# Shaping a minibinder against an ABM domain-containing protein

A phenylalanine sits on a strand of the target, an ABM domain-containing protein from Candidatus Marinimicrobia, offering its aromatic ring to a 72-residue minibinder. All structures and binding effects here are computed, and would need testing in the laboratory.

Target sequence: MIESIDEYVIKPEYRARFELTFGPGGAWDHMFSRCEGYRGTTVLRDTETPERFLVVNLWDSVEHRDKALKKHEEALSHVRTDLNAWTESEMYQGVFTVLVKAIVRPRHFGRQSSKERRY

Starting binder: MVRLSEEEARRLRREYVRIAREEYPDYNVLEAVLLENDGEYFIRVVMEPGDDIPPDFPFPGFFEFMFIRELR

Computed backbone of the complex, before any changes:
């Protein structure tokens, strides 16, 4: 199991569009939600630097990810064009082996998950 | 920059989790994920929206890992 992690600094006027792209029903979800080996996307925002985001994609393997990226390369090209226009800088990109993924605290039964919360 | 062994990284992740749960009950850590790339180890932390990392939290800067705060 791997995580693909990408860091973005998003221009303030495009933050809502960025969050929608990676949220449920967005362009990213439409590309990958039915791909073999795709396990989900988590968008993380730095609360000290509200324009700074990590997009974390979970895959069963590098091979599954690479196959899915190739399968959807045209749609991905359009999303990347939008991201480039929205981004002040793209700072970090990496692929990591997941050795341990363990819950520190269970999520509470809030009415919304953290990924549904907005500014 | 200090390169950790896998055993050291696993120990630090466990200690991070223990301290967060037991000594900092208001610290919003949900997950601590141990990641590896080319023999380097990283701890990615997932937090619910809330306060920053407490300034007295005992893990500042002694290994390569990234504190990541989940969106509120």
């Amino acid at each position: 199991m791997i995580e693909s992690i990408d860091e973005y600094v998003i221009k303030p006027e495009y933050r809502a569009r960025f969050e929608l792209t990676f949220g449920p029903g967005g362009a990213w979800d439409h590309m990958f939600s039915r791909c073999e080996g795709y396990r989900g996307t988590t968008v993380l925002r730095d609360t000290e630097t509200p324009e700074r985001f990590l997009v974390v994609n979970l895959w069963d393997s590098v091979e599954h990810r690479d196959k899915a990226l190739k399968k959807h390369e045209e749609a991905l090209s359009h999303v990347r064009t939008d991201l480039n226009a929205w981004t002040e800088s793209e700072m970090y990109q990496g692929v990591f082996t997941v050795l341990v993924k363990a819950i520190v605290r269970p999520r509470h039964f809030g009415r919304q998950s953290s990924k549904e919360r907005r500014y | 920059m200090v390169r950790l062994s896998e055993e050291e990284a696993r120990r630090l992740r466990r200690e991070y989790v223990r301290i967060a749960r037991e000594e900092y009950p208001d610290y919003n850590v949900l997950e601590a994920v141990l990641l590896e790339n080319d023999g380097e180890y990283f701890i990615r932390v997932v937090m619910e929206p809330g306060d920053d990392i407490p300034p007295d939290f005992p893990f500042p800067g002694f290994f390569e890992f990234m504190f990541i705060r989940e969106l509120r």

That phenylalanine is target F96. The binder's first strand runs along the target from there to R105, its helix covers target L99, V100 and V104, and its tail reaches target V43 to R45. Each candidate is compared with the reference, the best design so far.

## The first strand and the tail

The first candidate carries E36S in the first strand and R72E at the tip of the tail, and is predicted to bind more weakly. Serine keeps the glutamate's backbone hydrogen bond to target T97 and its packing on L99, while position 72 makes no lasting contact in either form. The pose shifts, and binder E31 loses its salt bridge to target K101. Neither mutation can be singled out.

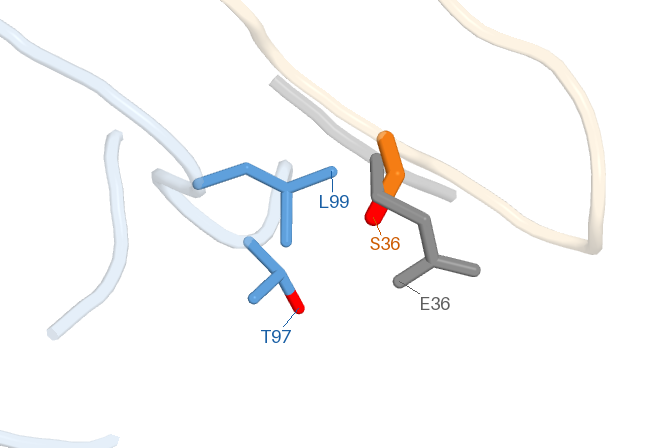
E36S beside target T97 and L99, with the old side chain in gray, the new one in orange and target residues in blue. These views use one predicted model apiece and draw its polar contacts as dashes; the text counts only contacts that most of the models share.

R69P, in the tail, leaves the score about level. Arginine pairs its backbone with target R45, whereas proline, which lacks an amide hydrogen, makes no steady contact. Binder N37 gains a hydrogen bond to the backbone of target V95. The pairing at position 69 appears dispensable.

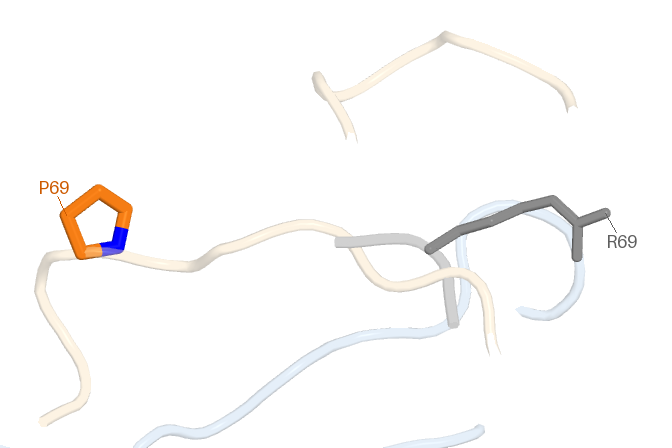
R69P, with the old binder laid onto the new pose and no target residue near enough to draw.

Combining A32M in the first strand with R69K gives a poorer predicted binder. Alanine only grazes the target, while methionine packs on target V104 and forms a backbone hydrogen bond with A102. Lysine keeps the pairing with target R45 and adds packing on T47. These gains do not explain the result, and they show why added contacts alone are an unreliable guide.

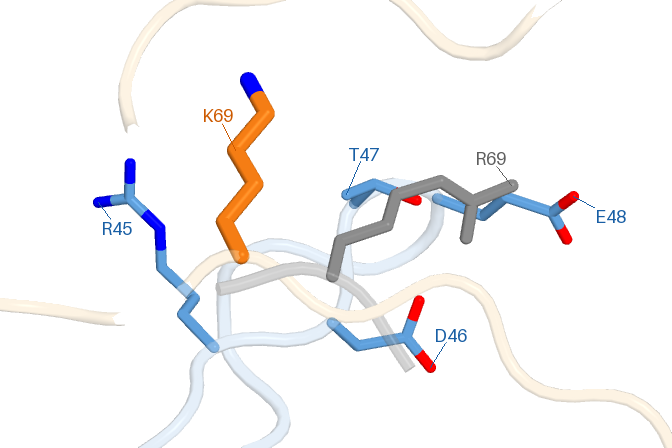
R69K with target R45, D46, T47 and E48.

With E31A, the candidate is far inferior by the score. The first-strand glutamate forms a salt bridge with target K101 in the reference, and with alanine the binder has no reliable placement. An acid may help position this strand against a lysine- and arginine-rich stretch of the target.

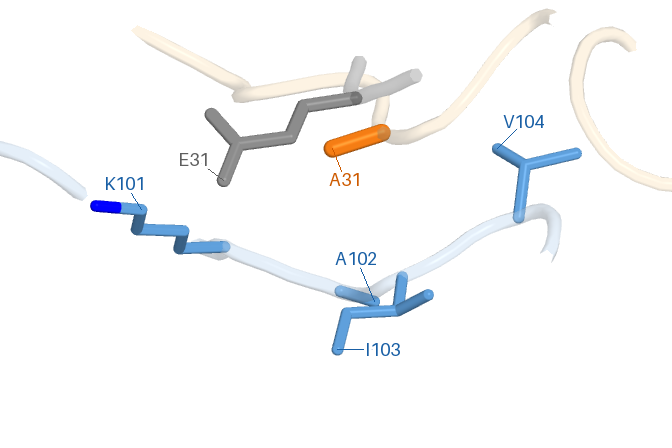
E31A with target K101, A102, I103 and V104.

R10N in the helix and L35V in the first strand together weaken predicted binding. R10 only brushes target L99 and V100, but L35 packs on target E3, F96 and V98. The candidate's pose is too uncertain to read. Shortening the leucine could leave a gap at this largely nonpolar patch, though R10N may also contribute.

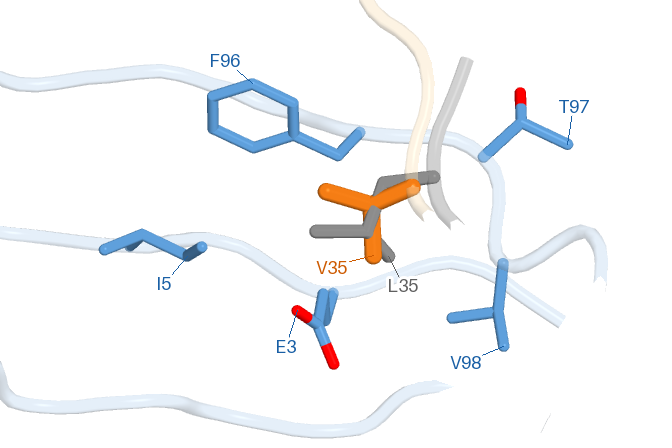
L35V with target E3, I5, F96, T97 and V98.

The pair L30R and R72E is also inferior by the score. In the first strand, L30 makes backbone hydrogen bonds with target V104 and R105 and packs on R107. The candidate adopts a different pose, in which neither new residue holds a contact. Repulsion between R30 and the target's arginines is plausible, but its effect cannot be separated from that of R72E.

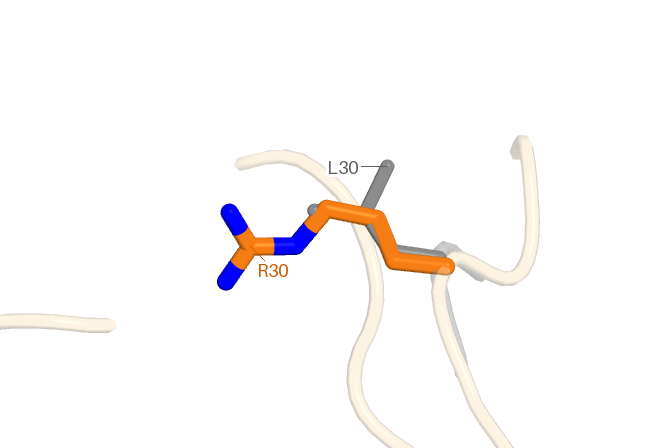
L30R, with the old binder laid onto the new pose and no target residue within drawing range.

## The helix and nearby strand and loop positions

A9M in the helix and P55D in a loop yield a better predicted binder. Neither position touches the target steadily, before or after. The pose shifts and binder R44 stops packing on target V56, so the contacts offer no explanation for the gain. Both mutations enter the reference.

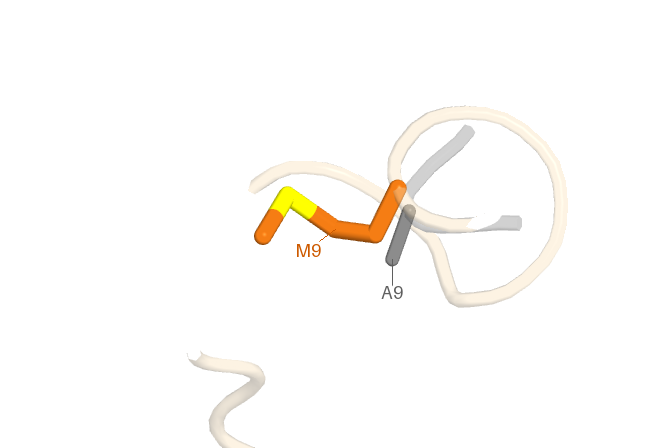
A9M, with no target residue close enough to be shown.

R13L, one helical turn along, is predicted to bind more tightly. Both side chains pack on target V100, but leucine probably suits that nonpolar surface better than a charged group does. Binder R44 also no longer lies near the like-charged target K101, and binder R21 gains hydrogen bonds to the backbone of target I103 and V104. Binder E31 trades its salt bridge with K101 for packing, so that particular bridge is not essential. L13 is carried forward.

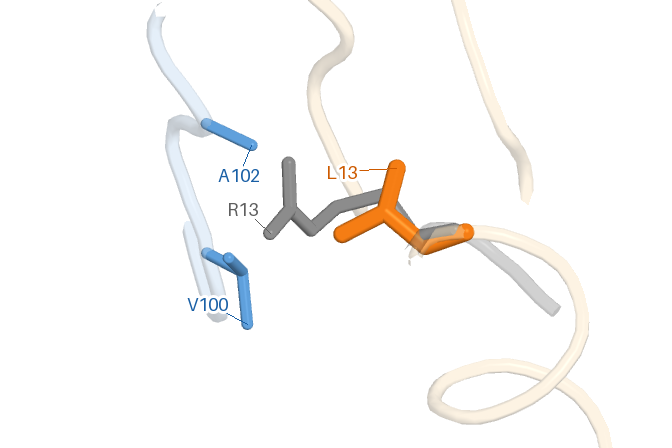
R13L with target V100 and A102.

Back on the first strand, L30F makes no clear difference to predicted binding. Phenylalanine keeps the leucine's backbone bonds with target V104 and R105 and its packing on R107. Either large nonpolar side chain seems to serve, and the reference keeps leucine.

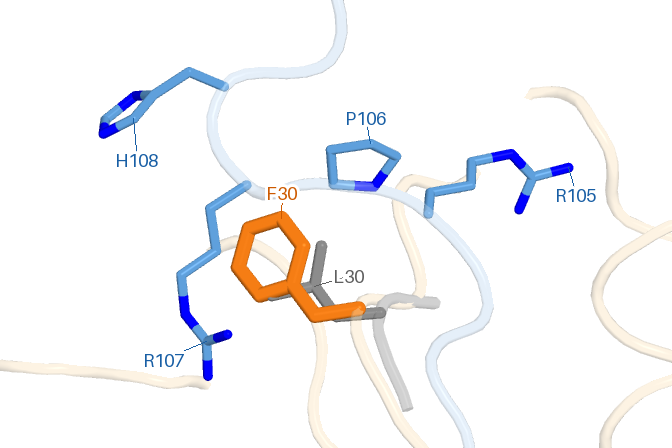
L30F with target R105, P106, R107 and H108.

Next come F59Y, at the end of a loop, and P60V, at the start of the third strand, which together are superior by the score. Neither original residue has a steady contact. In a shifted pose, Y59 pairs its backbone with target R45 and packs on R107, while V60 packs on R45 and T47. Removing proline may help this segment lie along the target as a strand, although the two mutations are not tested apart.

The helix also resettles. Binder M9 now packs on target L99 and V100, and L13 reaches target K101, while binder E6 and R21 lose contacts. This candidate becomes the reference.

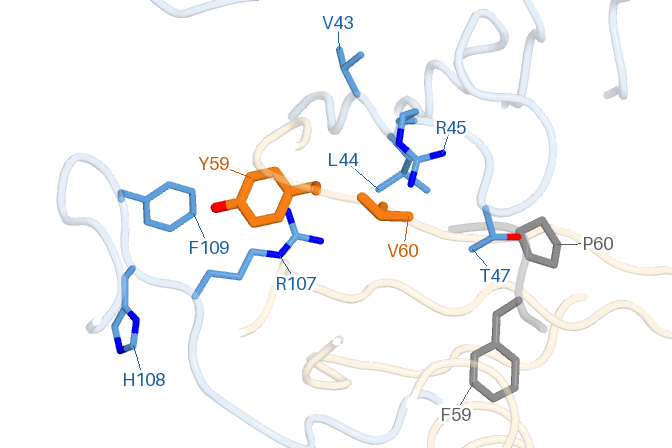
F59Y and P60V with target V43, L44, R45, T47, R107, H108 and F109, the old binder laid onto the new pose.

## The surfaces around target V104, F96 and R45

The helix mutation V17R is predicted to bind far more weakly. Arginine still packs on target V104, as valine does, but the pose moves. Binder L13 leaves target K101, and binder Y24 and Y27 lose their hydrogen bonds to target T47 and R45, respectively. A long, charged side chain probably fits badly where a compact nonpolar one meets V104.

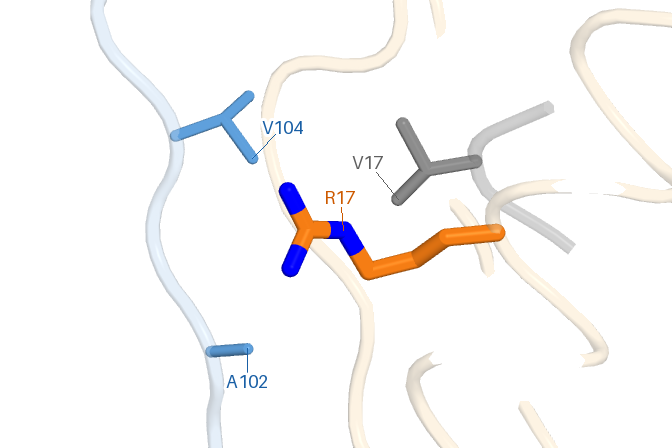
V17R with target A102 and V104.

L30Q with A32V, both in the first strand, makes a poorer predicted binder. Glutamine keeps the backbone bond with target V104 but loses the leucine's bond and packing with R105. Valine preserves the alanine's backbone bond with target A102. As the pose shifts, binder L13 comes away from target K101 and A102, and binder Y27 from target R45. Either mutation could be disturbing the fit.

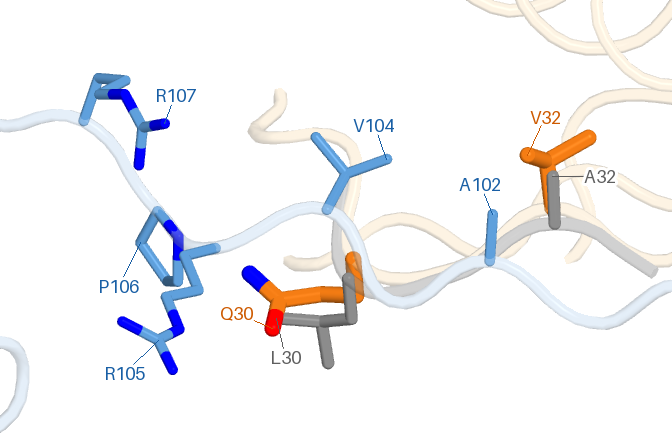
L30Q and A32V with target A102, V104, R105, P106 and R107.

A candidate with M9V in the helix and F57K in a loop is far inferior by the score. Valine retains the methionine's contact with target V100 but not L99. F57 nestles among target E19, V43, L44, R45 and F53, whereas lysine touches only R45, a residue of like charge. Binder Y27 again loses its bond to R45. Reduced nonpolar packing is a likely cause, and both positions may contribute.

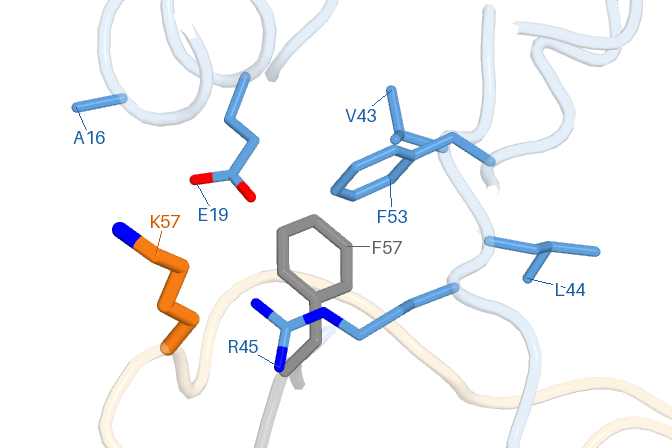
F57K with target A16, E19, V43, L44, R45 and F53.

F42W, in the second strand, is predicted to bind about as well as the reference. Both rings pack on target F96, suggesting room for a larger aromatic group. Binder E31 gains packing on target K101 and I103, while binder D56 loses its salt bridge to target R45. Phenylalanine stays.

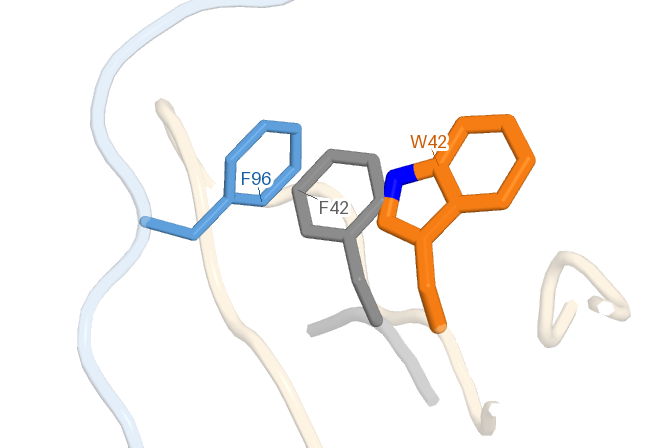
F42W beside target F96.

Pairing A32V with F57L lowers predicted affinity. Position 32 again keeps its backbone bond with target A102, but leucine retains only R45 of the target residues that F57 touches. The pose shifts, binder Y27 and Y59 lose their bonds to R45, and binder E31 loses a salt bridge to target R107. Being nonpolar may not suffice at position 57, where a broad ring seems to fit better, though A32V clouds the comparison.

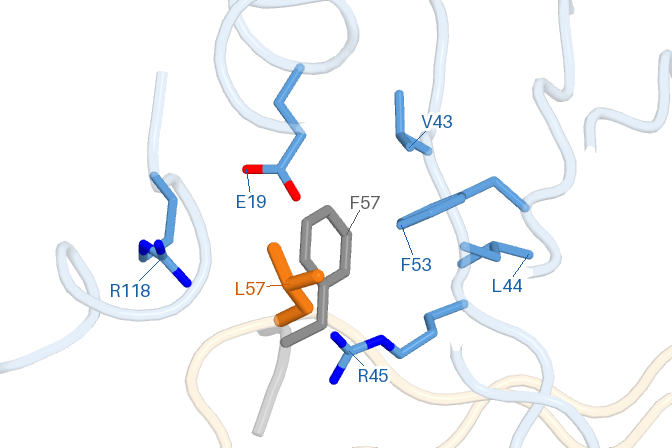
F57L with target E19, V43, L44, R45, F53 and R118.

N28F and L30Q, in the first strand, are together predicted to bind more weakly. Phenylalanine still packs on target R105 but cannot make the asparagine's side-chain hydrogen bond. Glutamine keeps both backbone partners this time, and packs on target R107 instead of R105. Binder D55 and D56 gain salt bridges to target R45 and R15, but binder Y27 loses its bond to R45, and binder G61 its pairing with target T47. The new salt bridges apparently do not compensate.

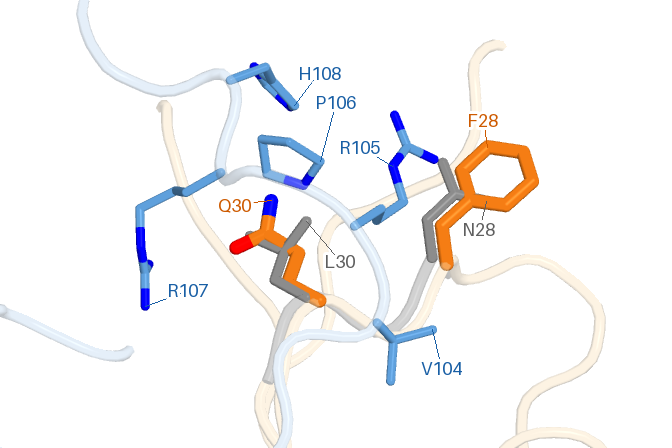
N28F and L30Q with target V104, R105, P106, R107 and H108.

The loop mutation D56N gives a poorer predicted binder. Aspartate forms a salt bridge with target R45, while neutral asparagine makes no lasting contact. Binder F57 also slips off target V43 and L44, and binder Y27 loses its bond to R45. Since F42W loses the same bridge at no clear cost, the wider loosening may matter more than the bridge itself.

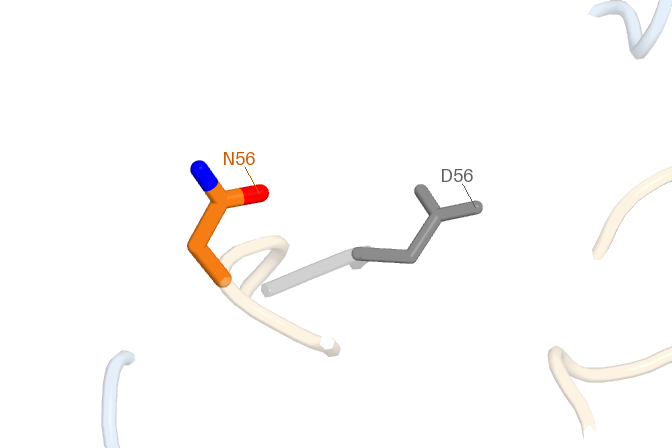
D56N, with the old binder laid onto the new pose and no target residue close enough to draw.

## The whole interface

The best design carries A9M, R13L, P55D, F59Y and P60V. It is predicted to bind far more tightly than the starting binder, and its interface is modelled with confidence.

Final binder: MVRLSEEEMRRLLREYVRIAREEYPDYNVLEAVLLENDGEYFIRVVMEPGDDIPDDFPYVGFFEFMFIRELR

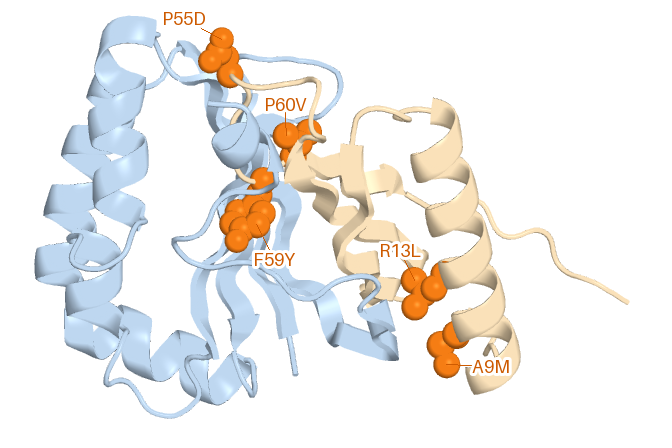
The final complex, with the target in pale blue, the binder in pale orange and the side chains that differ from the start as orange spheres.

The predictions favor a binder that pairs backbone with two stretches of this target. Binder residues 30 to 36 follow target T97 to R105, while binder Y59 and G61 pair with target R45 and T47, with valine in place of proline between them.

Nonpolar side chains are favored around these pairings. Binder M9, L13 and V17 cover target L99, V100 and V104, and binder L35, F63 and an aromatic residue at 42 meet target F96. Binder F57 fills the patch by target V43, L44 and F53, and position 30 accepts leucine or phenylalanine.

Near the target's basic residues, the predictions favor keeping acids at binder positions 31 and 56, along with the hydrogen bonds from binder Y27 to target R45 and from binder N28 to target R105. The clearest things to avoid are arginine at binder positions 13 and 17 and removal of the acids at 31 and 56. Polar residues at 30, replacements for F57 and larger residues at 32 also look unfavorable, though each is seen only alongside another mutation.